Reading the interface of a minibinder against a bacterial glyoxalase-family protein

The starting design is a three-helix minibinder of 65 residues that lies across the strands of its target, a bacterial glyoxalase/bleomycin resistance protein/dioxygenase. Every structure and every effect on binding described here is computed rather than measured.

Target sequence: MELGAFSVSLSVSNIEKSKVFYQKLGFEIVGGDQSQNWLILRNGDHSIGLFQGMFEGNIMTFNPGWSSKCQPLESYTDVRELLKEFEAQGVNIIQESISGESGPSSFSIKDPDGNSILIDQHV

Starting design: GVTKEEVEKMLEEVRKELAKVKAPEEIYNLFSTAVMIHQENDGDEELNEEILGMIQRIRKEIKKQ

Binder helix 2 supplies most of the interface. Near its beginning, Glu25 pairs with target Arg42, Tyr28 rests on target Trp66 and His122, and Asn29 touches target Ile40. Further along, Val35, Met36 and Ile37 cover largely hydrophobic surface, and Glu40 reaches target Lys110. Helix 1 approaches from one side through Arg15, and helix 3 from the other through Met54. This design is the initial running best, and each variant is built on and compared with whichever design then holds that place.

Combining p.Glu12Tyr with p.Glu40Met gives a design that ranks far worse. Binder Glu12, in helix 1, normally hydrogen-bonds to target Ser97, while Glu40 makes a salt bridge to target Lys110 and a hydrogen bond to Ser116. Losing polar links may matter, but the variant cannot be placed reliably, so its contacts are unknown.

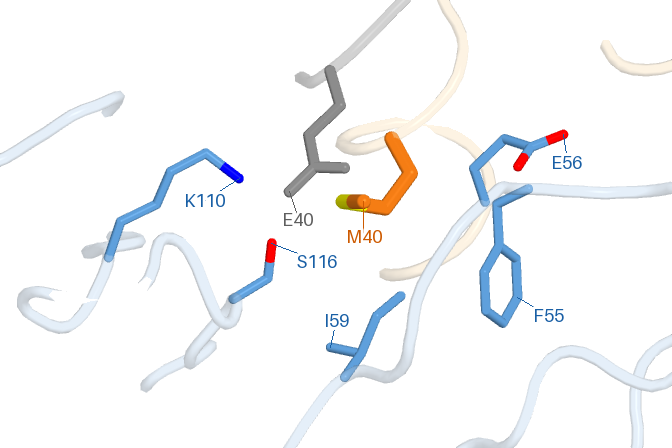
The p.Glu40Met replacement near target Lys110 and Ser116, with the old side chain gray, the new one orange and target residues blue. In every panel, a dashed line is a polar contact in that particular model; the text goes by what most predictions agree on, which may be fewer bonds.

The helix 1 replacements p.Arg15Leu and p.Ala19Leu are predicted to destabilize the complex greatly. Binder Arg15 pairs with target Asp120 and hydrogen-bonds to Ser106, and Ala19 lies against target Pro104. Leucine cannot make arginine's polar bonds and needs more room than alanine. Either could contribute, though no dependable arrangement emerges to show how.

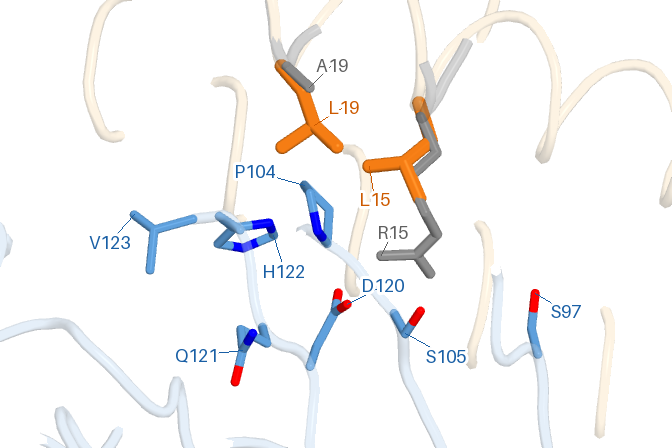
The p.Arg15Leu and p.Ala19Leu variant, laid onto the earlier design's pose, near target Pro104 and Asp120.

With p.Asn29Ile and p.Gln39Tyr, the design ranks about the same and is set aside. Binder Ile29 touches target Ile40 just as asparagine does. Binder Tyr39 gives up a hydrogen bond to target Ser108 for bonds to Ser106 and the Ser97 backbone, and also reaches Leu118. Extra contacts evidently need not bring a net gain.

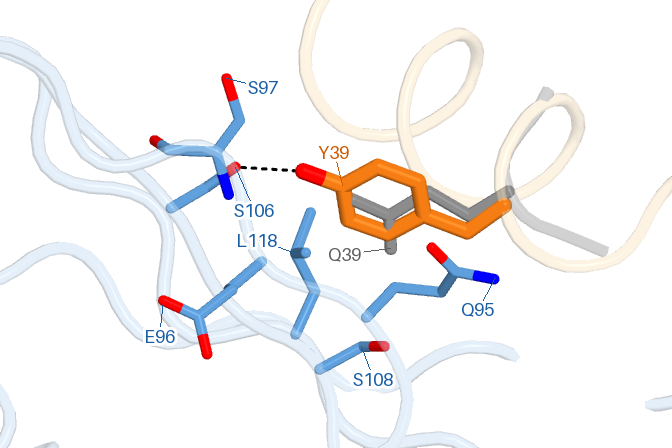
The p.Gln39Tyr replacement among target Gln95, Ser97, Ser106 and Ser108.

Predicted affinity is essentially unchanged by p.Lys22His with p.Glu25Phe, and neither is kept. Binder position 22, in a loop, has little contact either way. Binder Phe25 trades the salt bridge to target Arg42 for packing against Ser47 and Trp66, while Asn29 gains a hydrogen bond to target Ser7. These changes may offset one another.

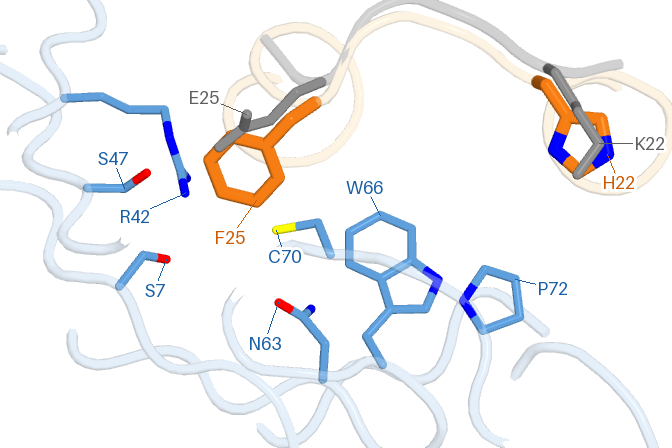
The p.Glu25Phe and p.Lys22His replacements with target Arg42, Trp66, Cys70 and Pro72.

A design carrying p.Asn29Asp and p.Met54Tyr ranks worse. It introduces a charge at the position facing target Ile40, and a rigid ring where the binder's flexible methionine meets target Phe51 and Met54. Both could fit poorly, but the variant's placement is too uncertain to tell.

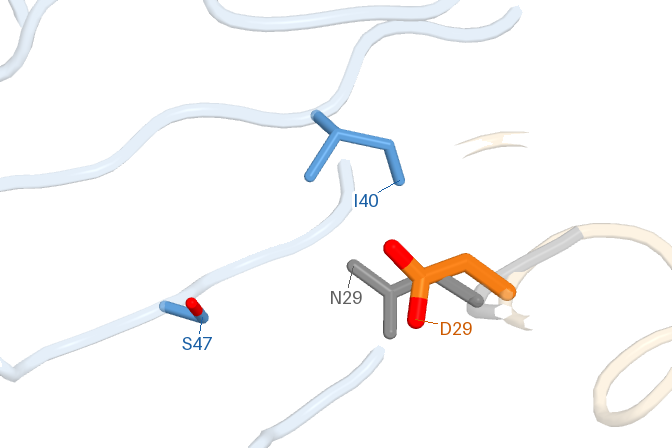
The p.Asn29Asp replacement beside target Ile40 and Ser47.

On its own, p.Asn29His is expected to enhance affinity, and it joins the running best. Where asparagine only touches target Ile40, histidine also packs against Ser47 and Ile48 and hydrogen-bonds to Ser9, Ser47 and the Val8 backbone. Its compact ring can donate and accept hydrogen bonds, which appears to suit this partly polar patch of strands. Binder Leu30 also gains contact with target Phe51.

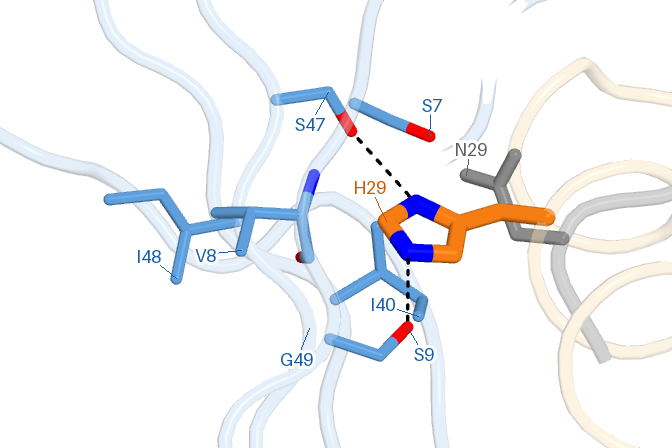
The p.Asn29His replacement among target Val8, Ser9, Ile40 and Ser47.

Together, p.Ala19His and p.Ser32Asn are predicted to destabilize the complex. Binder His19 makes more contact than alanine, meeting target Pro104 and Val123 and bonding to the His122 backbone. Binder Asn32 keeps serine's hydrogen bond to target His122 but loses the one to Asp120. The shorter serine may fit that geometry better, although the two replacements are not separated.

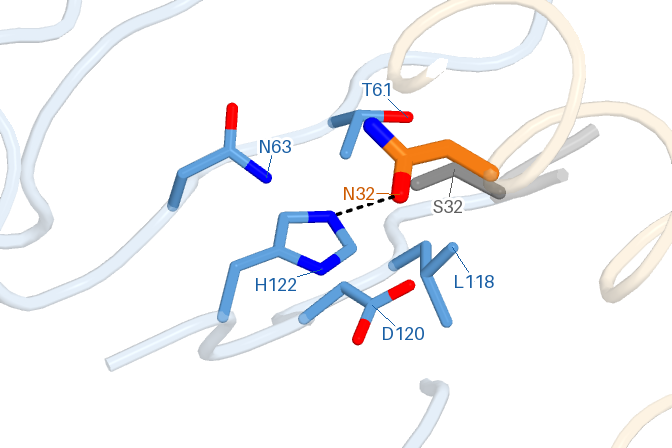
The p.Ser32Asn replacement near target Thr61, Asp120 and His122.

The design with p.Val35Ile and p.Arg57Tyr ranks far better, and both are carried forward. Binder Ile35 rests on target Leu118, as valine does. In helix 3, Tyr57 keeps arginine's contact with target Trp38, extends over Gly31 and Gly32, and hydrogen-bonds to the Gly32 backbone. Glycines leave the backbone accessible to a flat ring, a plausible benefit, though the credit belongs to the pair. Helix 2 also gains contacts with target Ser7, Thr61 and Phe51.

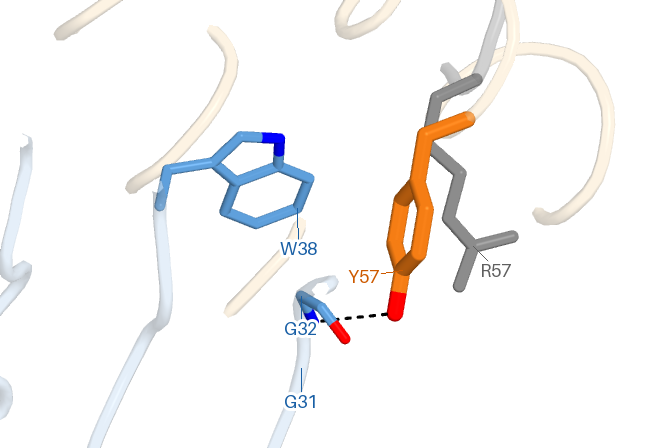
The p.Arg57Tyr replacement beside target Gly31, Gly32 and Trp38.

Introducing p.Lys22Glu and p.Tyr28Ile is expected to reduce affinity. Binder Glu22 finds no lasting partner, and lysine there only grazes the target. Binder Ile28 still meets target Trp66 but loses His122, suggesting that an aromatic ring spans these two residues better than a short, branched chain.

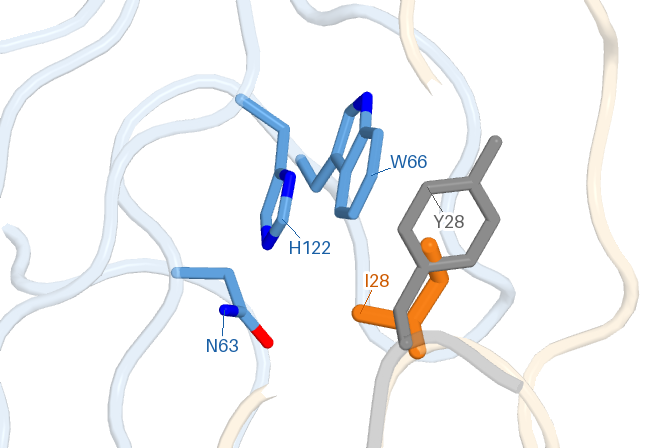
The p.Tyr28Ile replacement with target Trp66 and His122.

The single replacement p.Glu50Tyr leaves the ranking about level and is not retained. This helix 3 position lies against target Met54 with either side chain. Tyrosine adds a hydrogen bond to target Asn37, but binder Ile37 loses contact with target Phe51, perhaps cancelling any benefit.

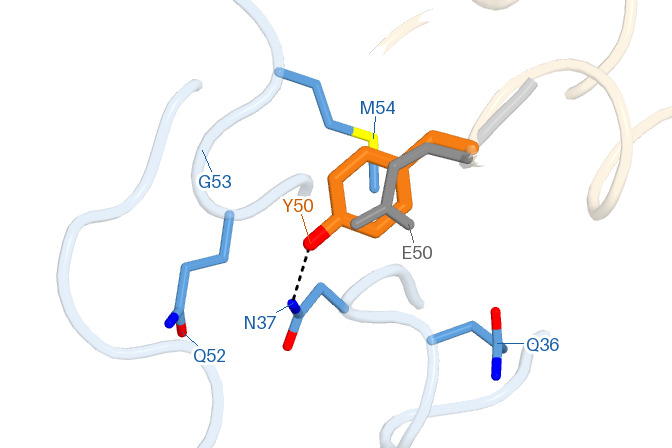
The p.Glu50Tyr replacement near target Asn37 and Met54.

By itself, p.His29Tyr is predicted to destabilize the complex severely. Tyrosine still touches target Ser7 and Ser47 but reaches to Cys70 and Arg42, giving up histidine's hydrogen bonds to Val8, Ser9 and Ser47 and its packing against Ile40 and Ile48. Aromatic character alone is insufficient here; ring size and the placement of polar atoms probably matter.

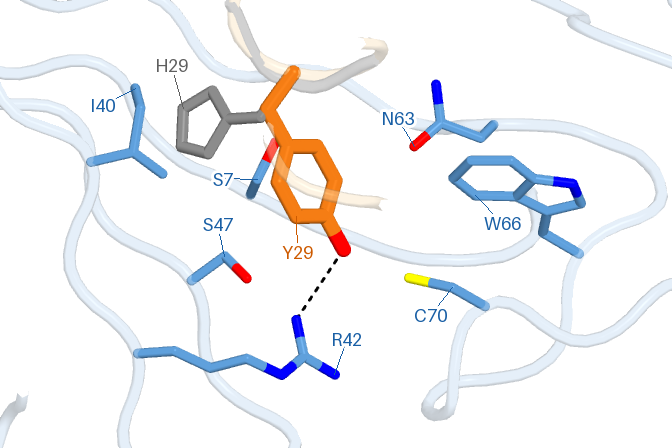
The p.His29Tyr replacement among target Ser7, Arg42, Ser47 and Cys70.

Pairing p.Tyr28Leu with p.Thr33Leu yields a design that ranks far worse. It removes the ring lying on target Trp66 and His122, along with the threonine hydroxyl that bonds to target Ser9 beside Phe51. Leucine offers neither feature, but without a trustworthy model of the complex the cause stays open.

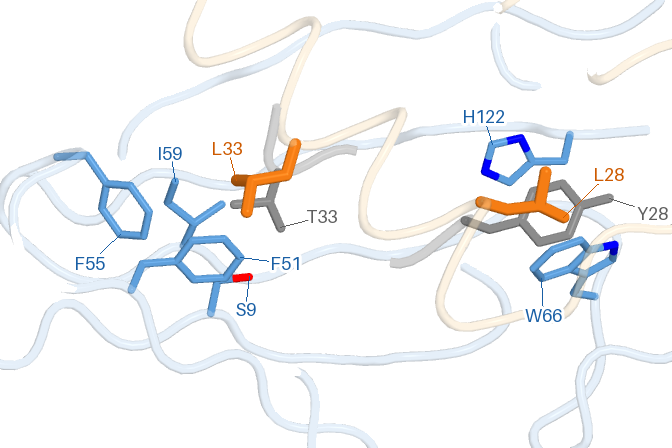
The p.Thr33Leu and p.Tyr28Leu replacements with target Ser9, Phe51, Trp66 and His122.

Affinity is expected to fall with p.Glu40Ser and p.Met54Val. Binder Ser40 no longer engages target Lys110 or Ser116, and binder Val54 keeps target Trp38 but loses Phe51 and Met54. Both side chains may simply be too short. The hydrogen bond from binder Gln39 to target Ser108 also disappears.

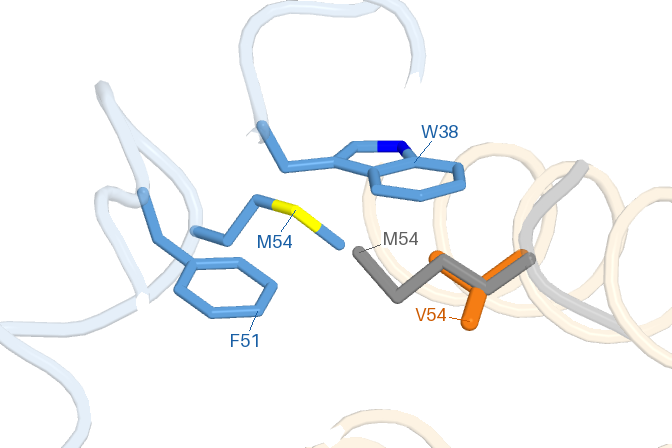
The binder's p.Met54Val replacement facing target Trp38, Phe51 and Met54.

The combination of p.Tyr28Phe and p.His29Thr is expected to reduce affinity sharply. Binder Phe28 preserves the contacts with target Trp66 and His122, whereas Thr29 retains only target Ile40 and none of histidine's hydrogen bonds. That makes position 29 the likelier cause, with packing also lost at binder Ser32, Ile37 and Glu50.

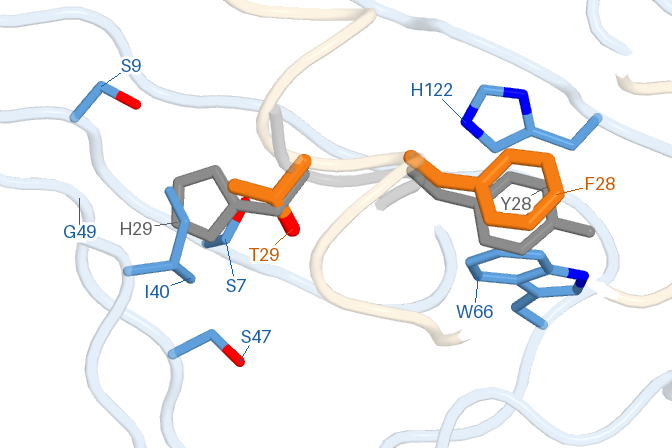
The p.His29Thr and p.Tyr28Phe replacements near target Ser9, Ile40, Trp66 and His122.

Predicted stability hardly moves with p.Ile37Val and p.Glu40Gln, so the running best stands. Binder Val37 loses target Phe51 but stays against Met54 and Phe55. Binder Gln40 loses the salt bridge to target Lys110 while still bonding to Ser116, which suggests that reach and polarity matter more here than charge.

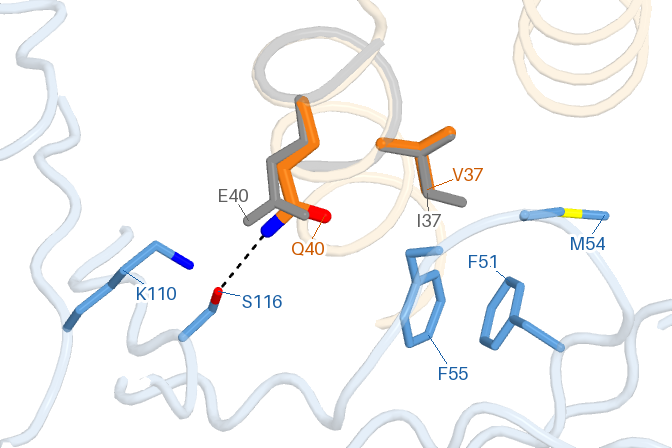
The p.Ile37Val and p.Glu40Gln replacements with target Met54, Phe55, Lys110 and Ser116.

With p.Gln39Met and p.Leu47Tyr, the design ranks worse. Binder Met39 remains against target Gln95 and adds Glu96, but loses the hydrogen bond to Ser108. In helix 3, Tyr47 adds target Phe55 to leucine's contact with target Met54, while binder Met54 loses target Trp38. Either the missing bond or the altered packing could be responsible.

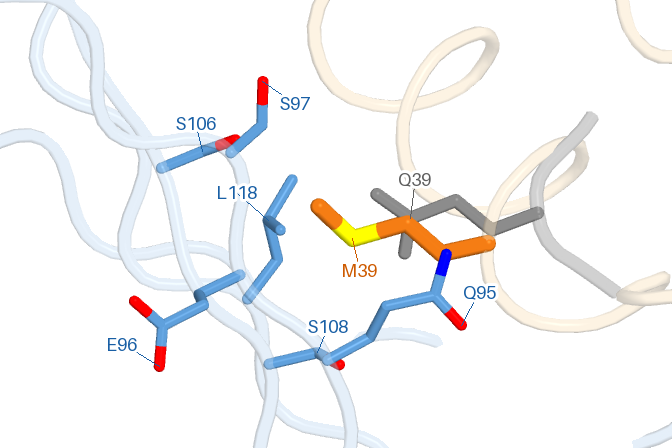
The p.Gln39Met replacement near target Gln95, Glu96 and Ser108.

The replacements p.Lys22His and p.His29Asn are predicted to destabilize the complex strongly. Binder position 22 again has almost no contact before or after. Restoring asparagine at binder position 29 leaves just a hydrogen bond to target Ser47, so the loss of histidine's wider network is the probable explanation.

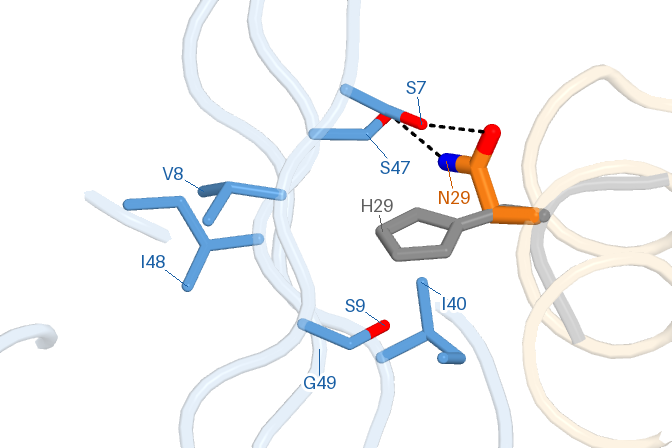
The p.His29Asn replacement among target Val8, Ser9, Ile40 and Ser47.

A design with p.Glu25Pro and p.Met36Ile ranks better and becomes the running best. Binder Pro25 keeps target Cys70 but gives up the Arg42 salt bridge. Binder Ile36 stays on target Ile59 and Leu118 while exchanging Ser108 for Ser116, and binder Phe31 gains target His122. Proline often suits the start of a helix, and isoleucine is less flexible than methionine, so rigidity may help; the contacts alone do not explain the gain.

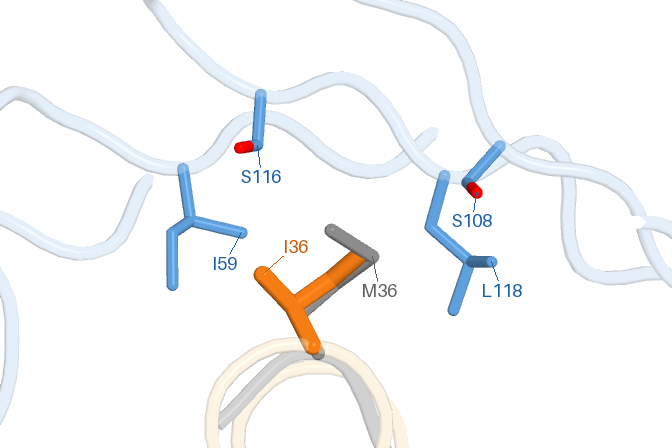
The p.Met36Ile replacement among target Ile59, Ser108, Ser116 and Leu118.

This design is the best overall. It carries p.Glu25Pro, p.Asn29His, p.Val35Ile, p.Met36Ile and p.Arg57Tyr, ranks far better than the start, and has a confidently predicted interface.

Final design: GVTKEEVEKMLEEVRKELAKVKAPPEIYHLFSTAIIIHQENDGDEELNEEILGMIQYIRKEIKKQ

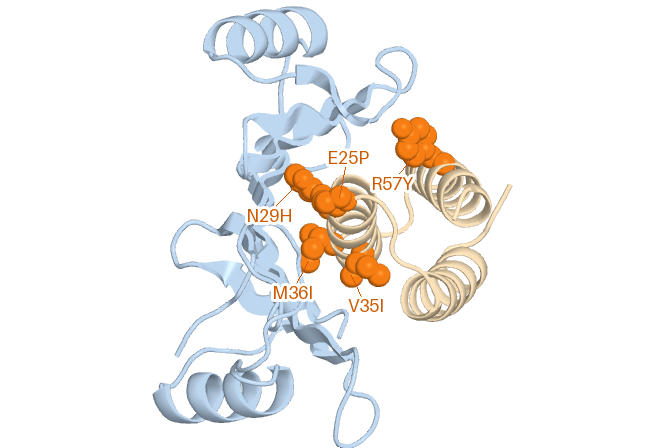
The whole final complex, with the target pale blue, the binder pale orange and side chains that differ from the start as orange spheres.

Against this target, the predictions favor a helix that combines hydrophobic packing with well-placed hydrogen bonds. The clearest preference is histidine at binder position 29, facing target Val8, Ser9 and Ser47. The best design also has binder Ile35 and Ile36 over target Leu118, Tyr57 across target Gly31, Gly32 and Trp38, and Pro25 at the start of helix 2, although each is supported only as part of a pair.

Paired replacements likewise suggest keeping binder Arg15 and Ser32 for target Asp120, an aromatic ring at binder position 28, a small hydroxyl side chain at 33, long polar ones at 39 and 40, and methionine at 54. The salt bridges from binder positions 25 and 40 appear dispensable. The predictions argue against replacing binder His29, shortening side chains until they lose most of their partners, or exchanging hydrogen-bonding residues along the target's strands for purely hydrophobic ones.